# A nanobody against the head closure knob

The target is a protein known as the head closure knob, and the chain shown may be just one domain of it. The binder is a 126-residue nanobody, numbered sequentially along its chain rather than by an antibody scheme.

Target sequence: MRYDTLISFVKFRRGDYNAETGNYEKASPEKTVTHASVMNAGQETMRLLYGEIRQGALIVQIQGHFEQPFDRIEIAGKPYAVDQRRRLRTKETFIVSEVQ

Starting nanobody: QVQLVESGGGSVQAGGSLRLSCAASGNTGFIEAYGWFRQAPGKEREGVAALSVDTGSTYYADSVKGRFTVSLDNAKNTVYLQMNSLKPEDTALYYCAATIFLLSDNFLDPSNYGYWGQGTQVTVSA

Predicted structure:
């Protein structure tokens, strides 16, 4: 298996409160870039996982495990929600679907 | 995008042996488990044997324990089912199946498998 796709684990952050403006400061998301293998979820797999066909569903696999908290996976600039996750002995698999 | 092709079926007398093969192609690196299933006419499809790619663990239906052996040649992406001491009740259409994401620990449950071969017939005569 080739891990030839770069993905990012994205953690949303909230900036510090600015008492002078009454607003929170903008903070950049924390991103951790990892190599992964990525494939489209096939129609039968989507029916098993979601009970329906889901547009933009992908299967993502990394070597090892991602141990930090995160909110999204980003692939080729697009955000994905993690719908299911399996920890294997030496790798980790995610079922993801594209978000807006 | 996984394709499975079974081979090795045929007719044999009771007490005989057959070896089924299942060649996997496509995105085979994503496969988490392989299973062998069978369906006799008028019966529901049932799990026969399965193998976890992650752990190498094997699972067998009670009716075939000690007679059937599932194995994987990972280099060839080929799963085998060695069937010994065959009985007439083993007569069925045998399917190879694979999953890229297991929903439960029941490896013999056909509902966990999203990729299926077209089947190979095994006929065991008395």
């Amino acid at each position: 298996m080739r891990y030839d796709t770069l993905i990012s684990f994205v953690k949303f952050r909230r900036g510090d409160y600015n008492a002078e403006t009454g607003n929170y400061e903008k903070a950049s998301p924390e991103k951790t870039v990892t190599h992964a293998s990525v494939m489209n979820a096939g129609q039968e797999t989507m029916r098993l996982l979601y009970g329906e066909i889901r547009q933009g569903a992908l299967i993502v696999q990394i070597q090892g495990h991602f141990e930090q908290p995160f909110d999204r996976i980003e692939i080729a600039g697009k955000p994905y929600a993690v719908d299911q996750r399996r920890r294997l002995r030496t790798k980790e698999t995610f079922i993801v679907s594209e978000v807006q | 995008q996984v394709q499975l092709v079974e081979s090795g079926g045929g007719s044999v007398q009771a007490g005989g042996s057959l070896r089924l093969s299942c060649a996997a192609s496509g995105n085979t690196g994503f496969i988490e488990a392989y299973g062998w299933f069978r369906q006799a006419p008028g019966k529901e499809r049932e799990g026969v044997a399965a193998l976890s790619v992650d752990t190498g663990s094997t699972y067998y239906a009670d009716s075939v324990k000690g007679r059937f052996t599932v194995s994987l040649d990972n280099a060839k992406n080929t799963v085998y089912l060695q069937m010994n001491s065959l009985k007439p009740e083993d007569t069925a259409l045998y399917y190879c199946a694979a999953t890229i994401f297991l929903l439960s620990d029941n490896f013999l449950d056909p509902s966990n498998y999203g990729y299926w071969g077209q089947g190979t017939q095994v006929t065991v005569s008395a």

The site spans strands, a helix and nearby loops. The target's strands present M39, I59 and I95 among polar residues such as Q61 and R86, its helix contributes T45, L48 and L49, and a loop supplies L88 and R89.

At the start, the nanobody's CDR1 lays N27 and F30 against the target's M39 and forms a salt bridge from E32 to the target's R86. D54 in CDR2 meets the loop, while CDR3 residues 100 to 103 bridge strands and helix.

All structures and outcomes here come from computation, and none has been measured experimentally. Each mutant is compared with the parent sequence, meaning the best design up to that point.

## CDR3 and CDR1 across the site

With F to L at position 101, the nanobody is predicted to bind more weakly. The parent's F101, in CDR3, rests against the target's L49, Q84, R85, R86, T93 and I95, whereas the mutant cannot be placed reliably on the target. Leucine is still hydrophobic, so the likely loss is the broad, flat ring that covers this mixed surface.

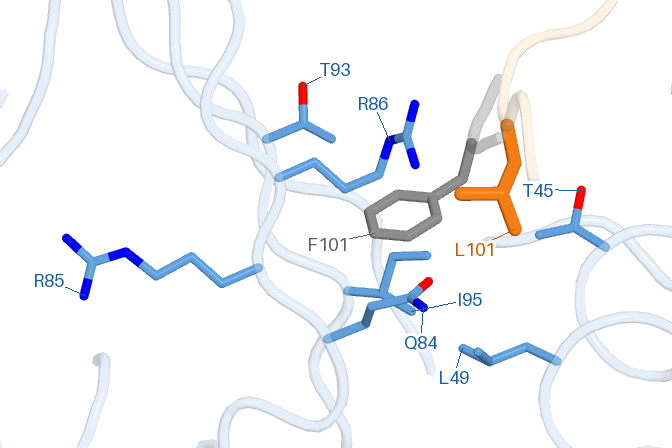
F to L at position 101 beside target residues L49, Q84, R86 and I95, with the old side chain gray, the new one orange and the target's residues blue. Only one of the repeated predictions is pictured each time, with dashes for its possible hydrogen bonds; the discussion ignores those that don't recur across predictions.

Changing N to R at position 112 leaves predicted binding about the same. This CDR3 asparagine only grazes the target's L48, and the arginine finds no lasting partner. Elsewhere, the nanobody's L102 gains a backbone hydrogen bond to the target's R86 while its L103 loses touch with L48, changes that may cancel out. The parent sequence stays.

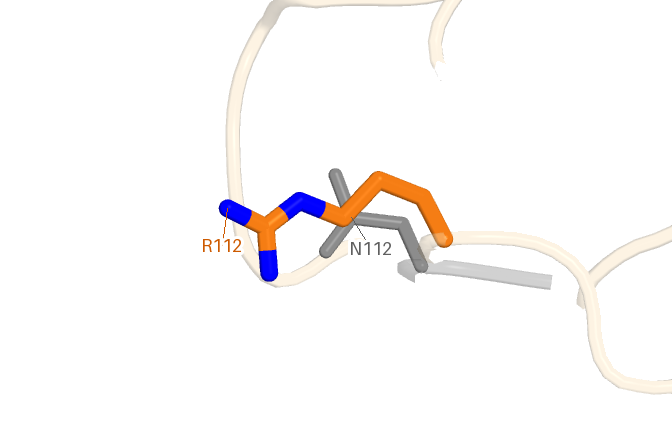
N to R at position 112, with no target residue near enough to be drawn.

The mutation G to F at position 29 is predicted to diminish binding. In CDR1, G29 lies just within reach of the target's M1, Q61 and K91, and with phenylalanine there the binding mode becomes uncertain. A bulky ring may suit this largely polar spot poorly, or the loop may miss glycine's backbone freedom.

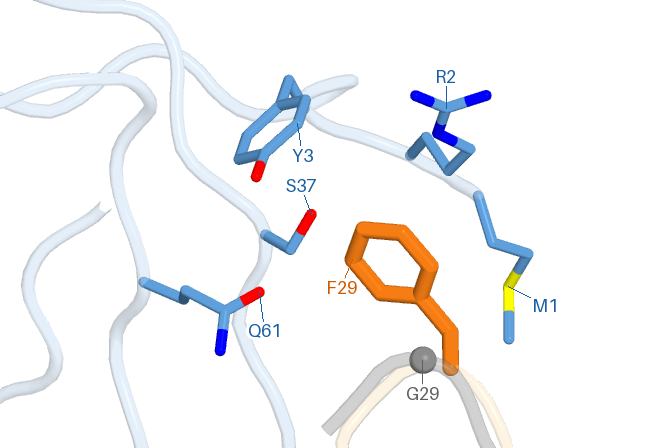
G to F at position 29, near target residues M1, R2, Y3, S37 and Q61.

Next door, F to K at position 30 gives weaker predicted binding. The parent's F30 covers a mostly nonpolar patch made of the target's M1, S37, V38, M39 and I59. No dependable complex emerges for lysine, which probably cannot match the ring's fit and brings a charge that is costly to bury.

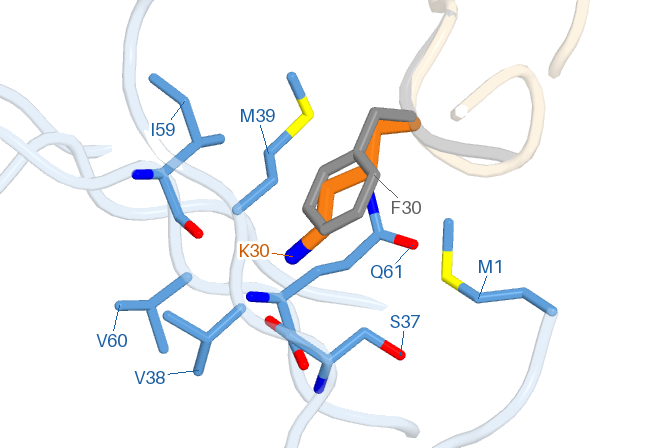
F to K at position 30, laid onto the parent's pose, with target residues M1, S37, V38, M39 and I59.

A mutant combining G to P at position 29, L to F at 103, Y to W at 113 and G to R at 114 scores below the parent. Originally, L103 sits against the target's L48 and L49, Y113 and G114 skim the same helix, and G29 lies at the edge of the CDR1 contact. The mutant's placement is unresolved. Proline restricts the backbone and the other substitutions add bulk, but no single one can be blamed.

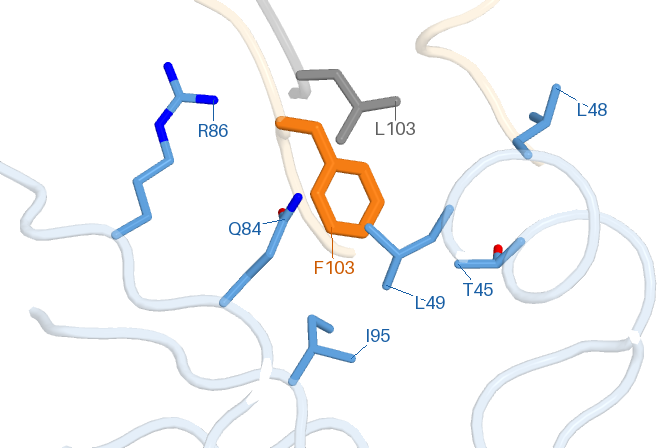
L to F at position 103, near target residues T45, L48, L49 and R86.

With F to W at position 101, predicted binding is essentially unchanged. Tryptophan meets the same target residues as phenylalanine, while the nanobody's L102 gains a backbone hydrogen bond to the target's R86 and its L103 slips off L49. Set beside the leucine result, this suggests that the position needs an aromatic face but gains nothing from a larger one. F101 is retained.

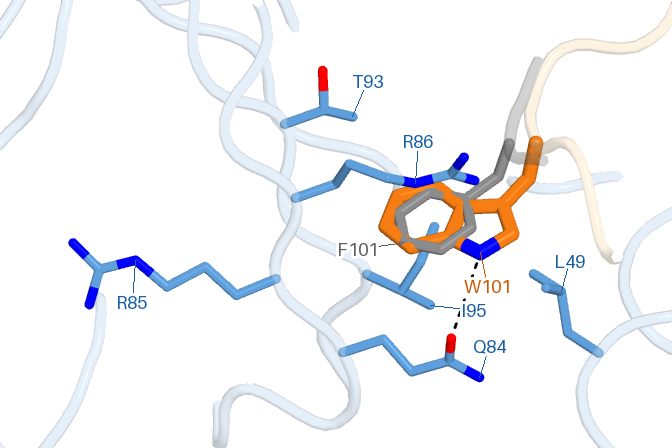
F to W at position 101, with target residues L49, Q84, R85, R86, T93 and I95.

## Between the target's strands and helix

The mutant with I to V at position 100 is predicted to bind more tightly. Isoleucine at this CDR3 position touches the target's M39, T45 and I59, whereas valine keeps only I59. Lost contacts do not by themselves explain a gain, but valine is the same kind of branched hydrophobe with one carbon fewer, and it may relieve crowding. V100 becomes part of the parent sequence.

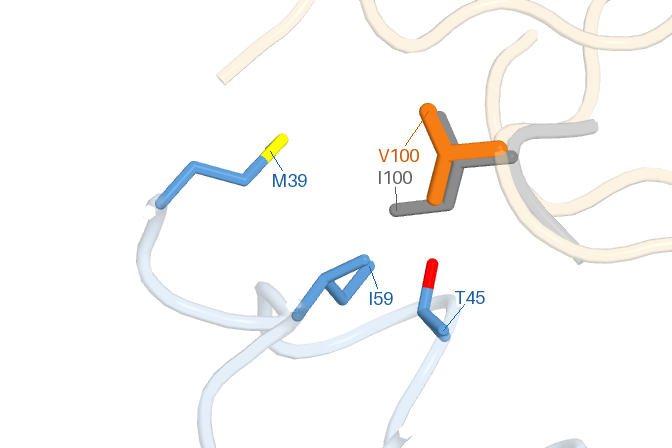
I to V at position 100, with target residues M39, T45 and I59.

Together, F to R at position 30, F to A at 101, N to R at 112 and Y to R at 113 make predicted binding far weaker. The mutant gives up the ring over the target's M39 and I59 as well as the ring beside R86 and I95, and no trustworthy arrangement is found. N112 and Y113 only brush the target's L48. Losing both phenylalanines is a plausible cause, given their earlier nonaromatic replacements, though the effects cannot be separated here.

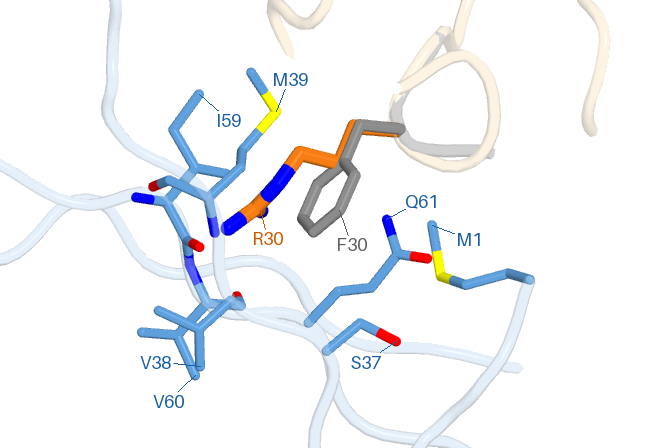
F to R at position 30, overlaid on the parent's pose, with target residues S37, V38, M39, I59 and Q61.

## The polar edge and the helix face

For G to N at position 29, predicted binding is on a par with the parent's. Where glycine makes only glancing contact, asparagine leans on the target's R2, hydrogen-bonds to S37 and Q61, and makes backbone hydrogen bonds to Q61 and K91. Meanwhile, the nanobody's F30 loses the target's M1. The amide suits these polar neighbors, but its bonds may merely replace bonds to water. The parent keeps its glycine.

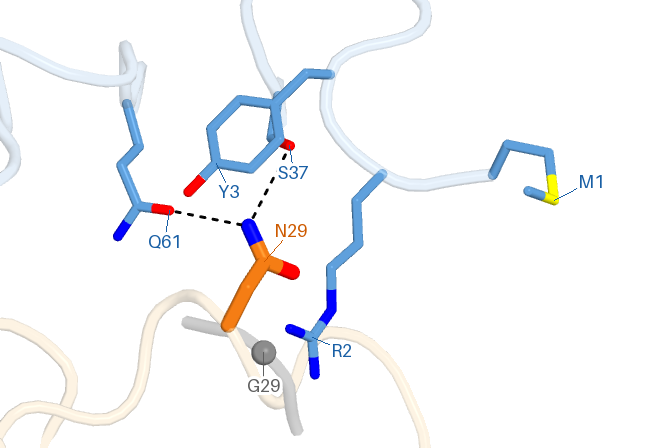
G to N at position 29, with target residues M1, R2, Y3, S37 and Q61.

Substituting G to Y at position 114 is predicted to diminish binding. This CDR3 glycine is scarcely in contact with the target's E44 and L48. Tyrosine reaches across T45, L48 and L49, but the nanobody's L103 loses its own hold on L48. The ring seems to compete for helix surface that is already in use.

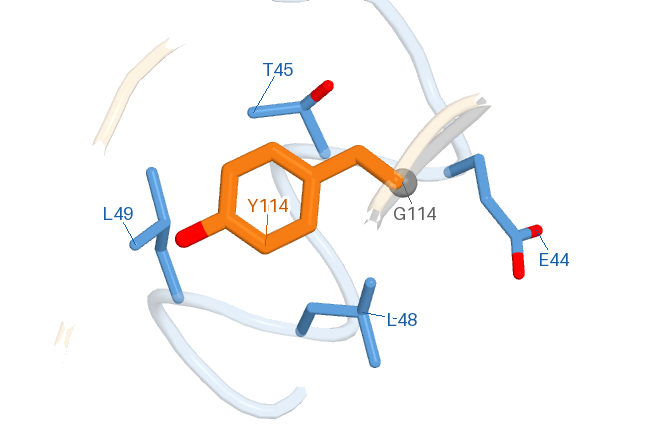
G to Y at position 114, facing target residues E44, T45, L48 and L49.

The mutant with G to S at position 29 scores far below the parent. The light contacts with the target's M1, Q61 and K91 give way to an ill-defined complex. Size alone cannot be the reason, since the larger asparagine is tolerated. Perhaps the loop needs a backbone shape that glycine and asparagine adopt more readily than other residues, but the contacts do not settle this.

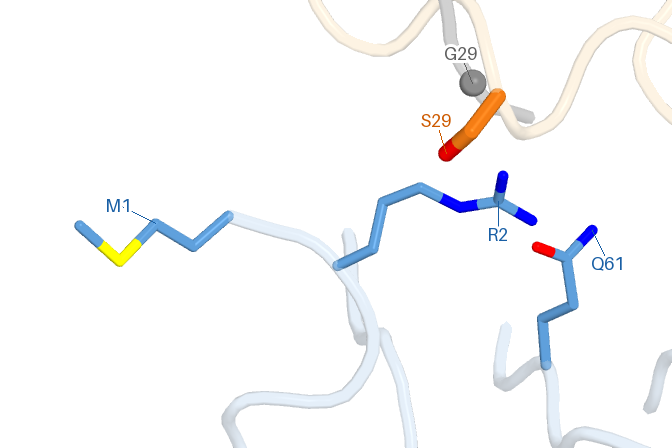
G to S at position 29, near target residues M1, R2 and Q61.

## The methionine patch and its surroundings

With F to Y at position 30, the nanobody is predicted to bind much more weakly. In the current parent, F30 lies against the target's M1, S37, V38, M39, I59 and Q61, but the tyrosine version has no well-supported position on the target. The only addition is a hydroxyl, which may lack room or a hydrogen-bond partner in this patch.

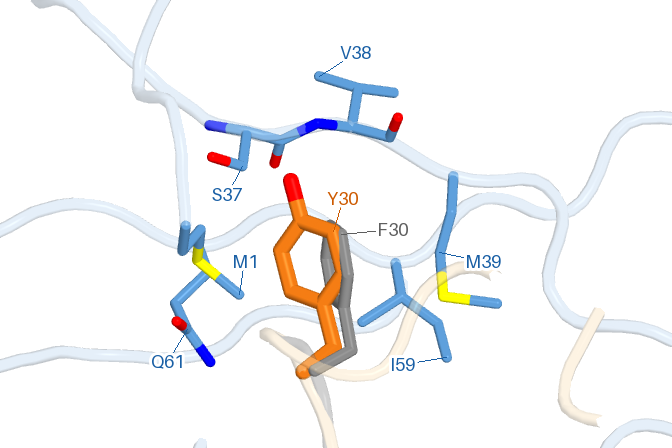
F to Y at position 30, laid onto the parent's pose, with target residues S37, V38, M39, I59 and Q61.

Predicted binding is also far weaker for the combination of N to Q at position 27, L to I at 102, L to Y at 103 and G to N at 114. In the parent, N27 contacts the target's M39, L102 contacts R86, L103 contacts L48 and L49, and G114 sits at the helix margin. How the mutant docks is unclear. Modest changes in length, branching and polarity may add up, but none is tested alone.

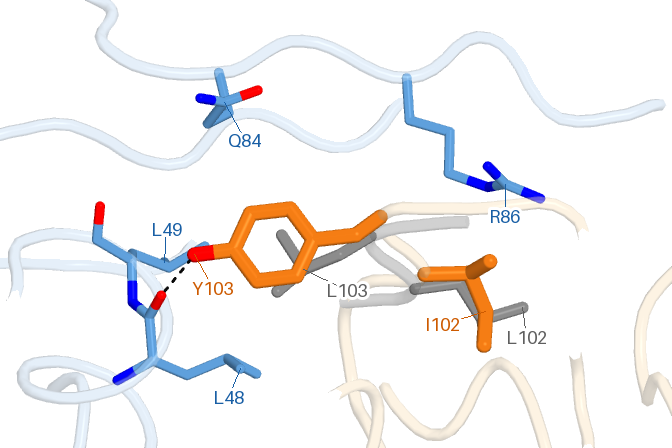
L to Y at position 103 and L to I at position 102, with target residues L48, L49, Q84 and R86.

The mutation F to H at position 30 is predicted to diminish binding sharply. Histidine offers a smaller, more polar ring to the target's M39 and I59 patch, and the model again fails to settle on a complex. Lysine, arginine, tyrosine and histidine all bring polar groups and alter the shape, so the patch appears to favor phenylalanine's wholly nonpolar ring.

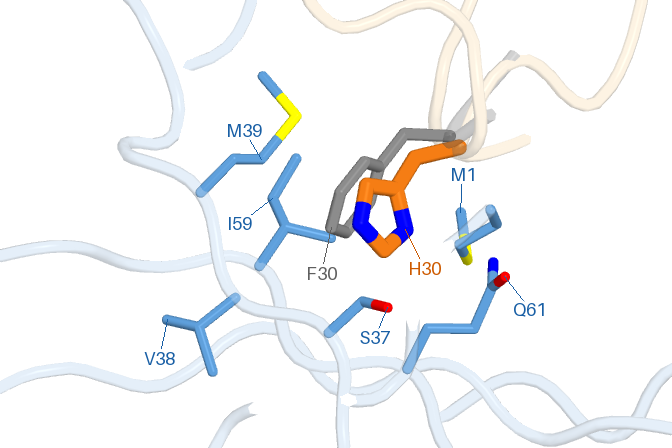
F to H at position 30, overlaid on the parent's pose, with target residues S37, V38, M39, I59 and Q61.

## The rim and the loops behind it

The combination of G to N at position 29, S to D at 52, S to K at 111 and N to R at 112 is predicted to boost binding. N29 again meets the target's R2 and hydrogen-bonds to S37, Q61 and K91, while F30 lets go of M1. The nanobody's R112 now rests on the target's L48, which asparagine only grazed. K111, like the serine before it, just brushes L48, and neither serine nor aspartate at CDR2 position 52 has a stable target contact.

The mutations at 29 and 112 were each neutral alone, the latter in an earlier parent, and the other two are never isolated. The gain therefore belongs to the set, and all four are carried forward.

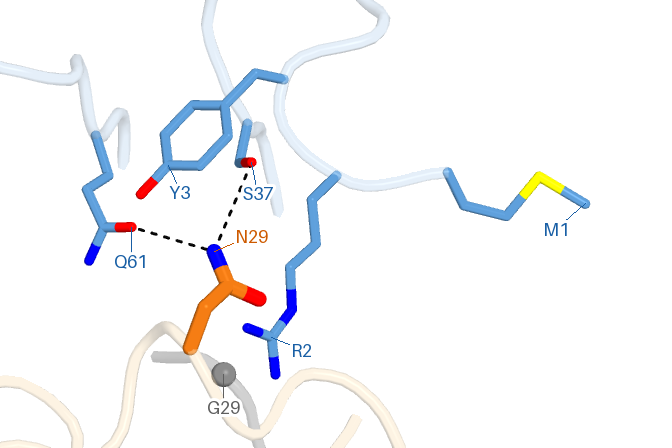
G to N at position 29 in the combined mutant, with target residues M1, R2, Y3, S37 and Q61.

Changing N to D at position 106 makes no appreciable difference to predicted binding. Neither side chain engages the target consistently from this CDR3 position, so the new charge has no evident partner there. A salt bridge between the nanobody's D54 and the target's R89 disappears without apparent cost. The parent keeps N106.

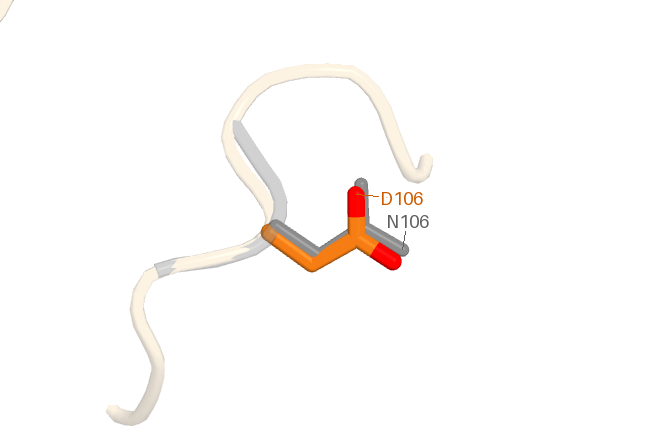
N to D at position 106, with no target residue close enough to be shown.

With T to V at position 99, predicted binding is stronger, and the mutation is kept. Neither residue makes a persistent target contact, and the nanobody's D54 loses both a backbone hydrogen bond and its salt bridge to the target's R89, so the contacts do not explain the gain. Exchanging a hydroxyl for a methyl may help support CDR3 just before V100 and F101.

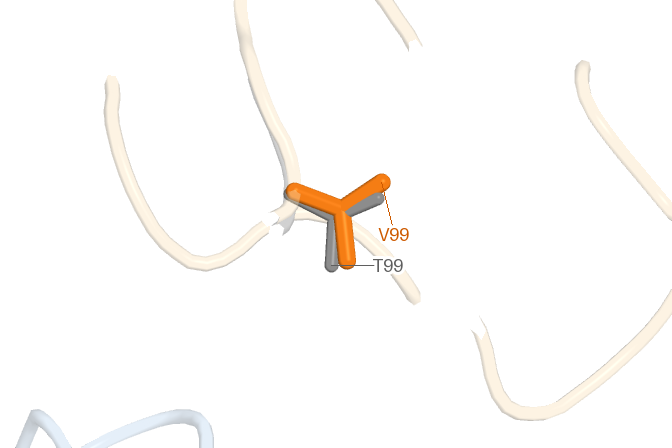
T to V at position 99, with no target residue within drawing range.

## What the target asks of a binder

The best design carries N29, D52, V99, V100, K111 and R112. It is predicted to bind far more tightly than the starting nanobody, although confidence in its modelled interface is only moderate.

Final nanobody: QVQLVESGGGSVQAGGSLRLSCAASGNTNFIEAYGWFRQAPGKEREGVAALDVDTGSTYYADSVKGRFTVSLDNAKNTVYLQMNSLKPEDTALYYCAAVVFLLSDNFLDPKRYGYWGQGTQVTVSA

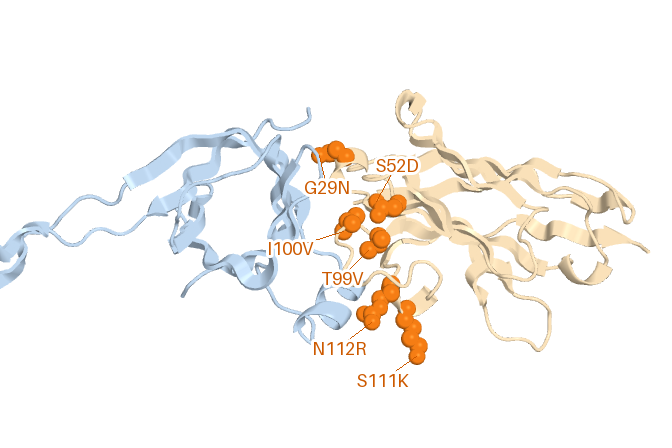
The whole final complex, with the target pale blue, the nanobody pale orange and the side chains that differ from the start as orange spheres.

The predictions favor an interface built on two aromatic nanobody residues: phenylalanine at 30, over the target's V38, M39 and I59, and phenylalanine or tryptophan at 101, against Q84 to R86, T93 and I95. They prefer valine to isoleucine at 100, facing the target's I59, and valine to threonine at 99.

Around this core, the favored design keeps E32 paired with the target's R86, D54 on the L88 and R89 loop, L102 hydrogen-bonded through the backbone to R86, and L103 on L48. Position 29 accepts glycine or asparagine, with a predicted gain for asparagine seen only alongside D52, K111 and R112.

The predictions argue against polar or charged groups at 30, a nonaromatic residue at 101, serine or phenylalanine at 29, and tyrosine at 114, where added contact with the target's helix comes at the expense of L103.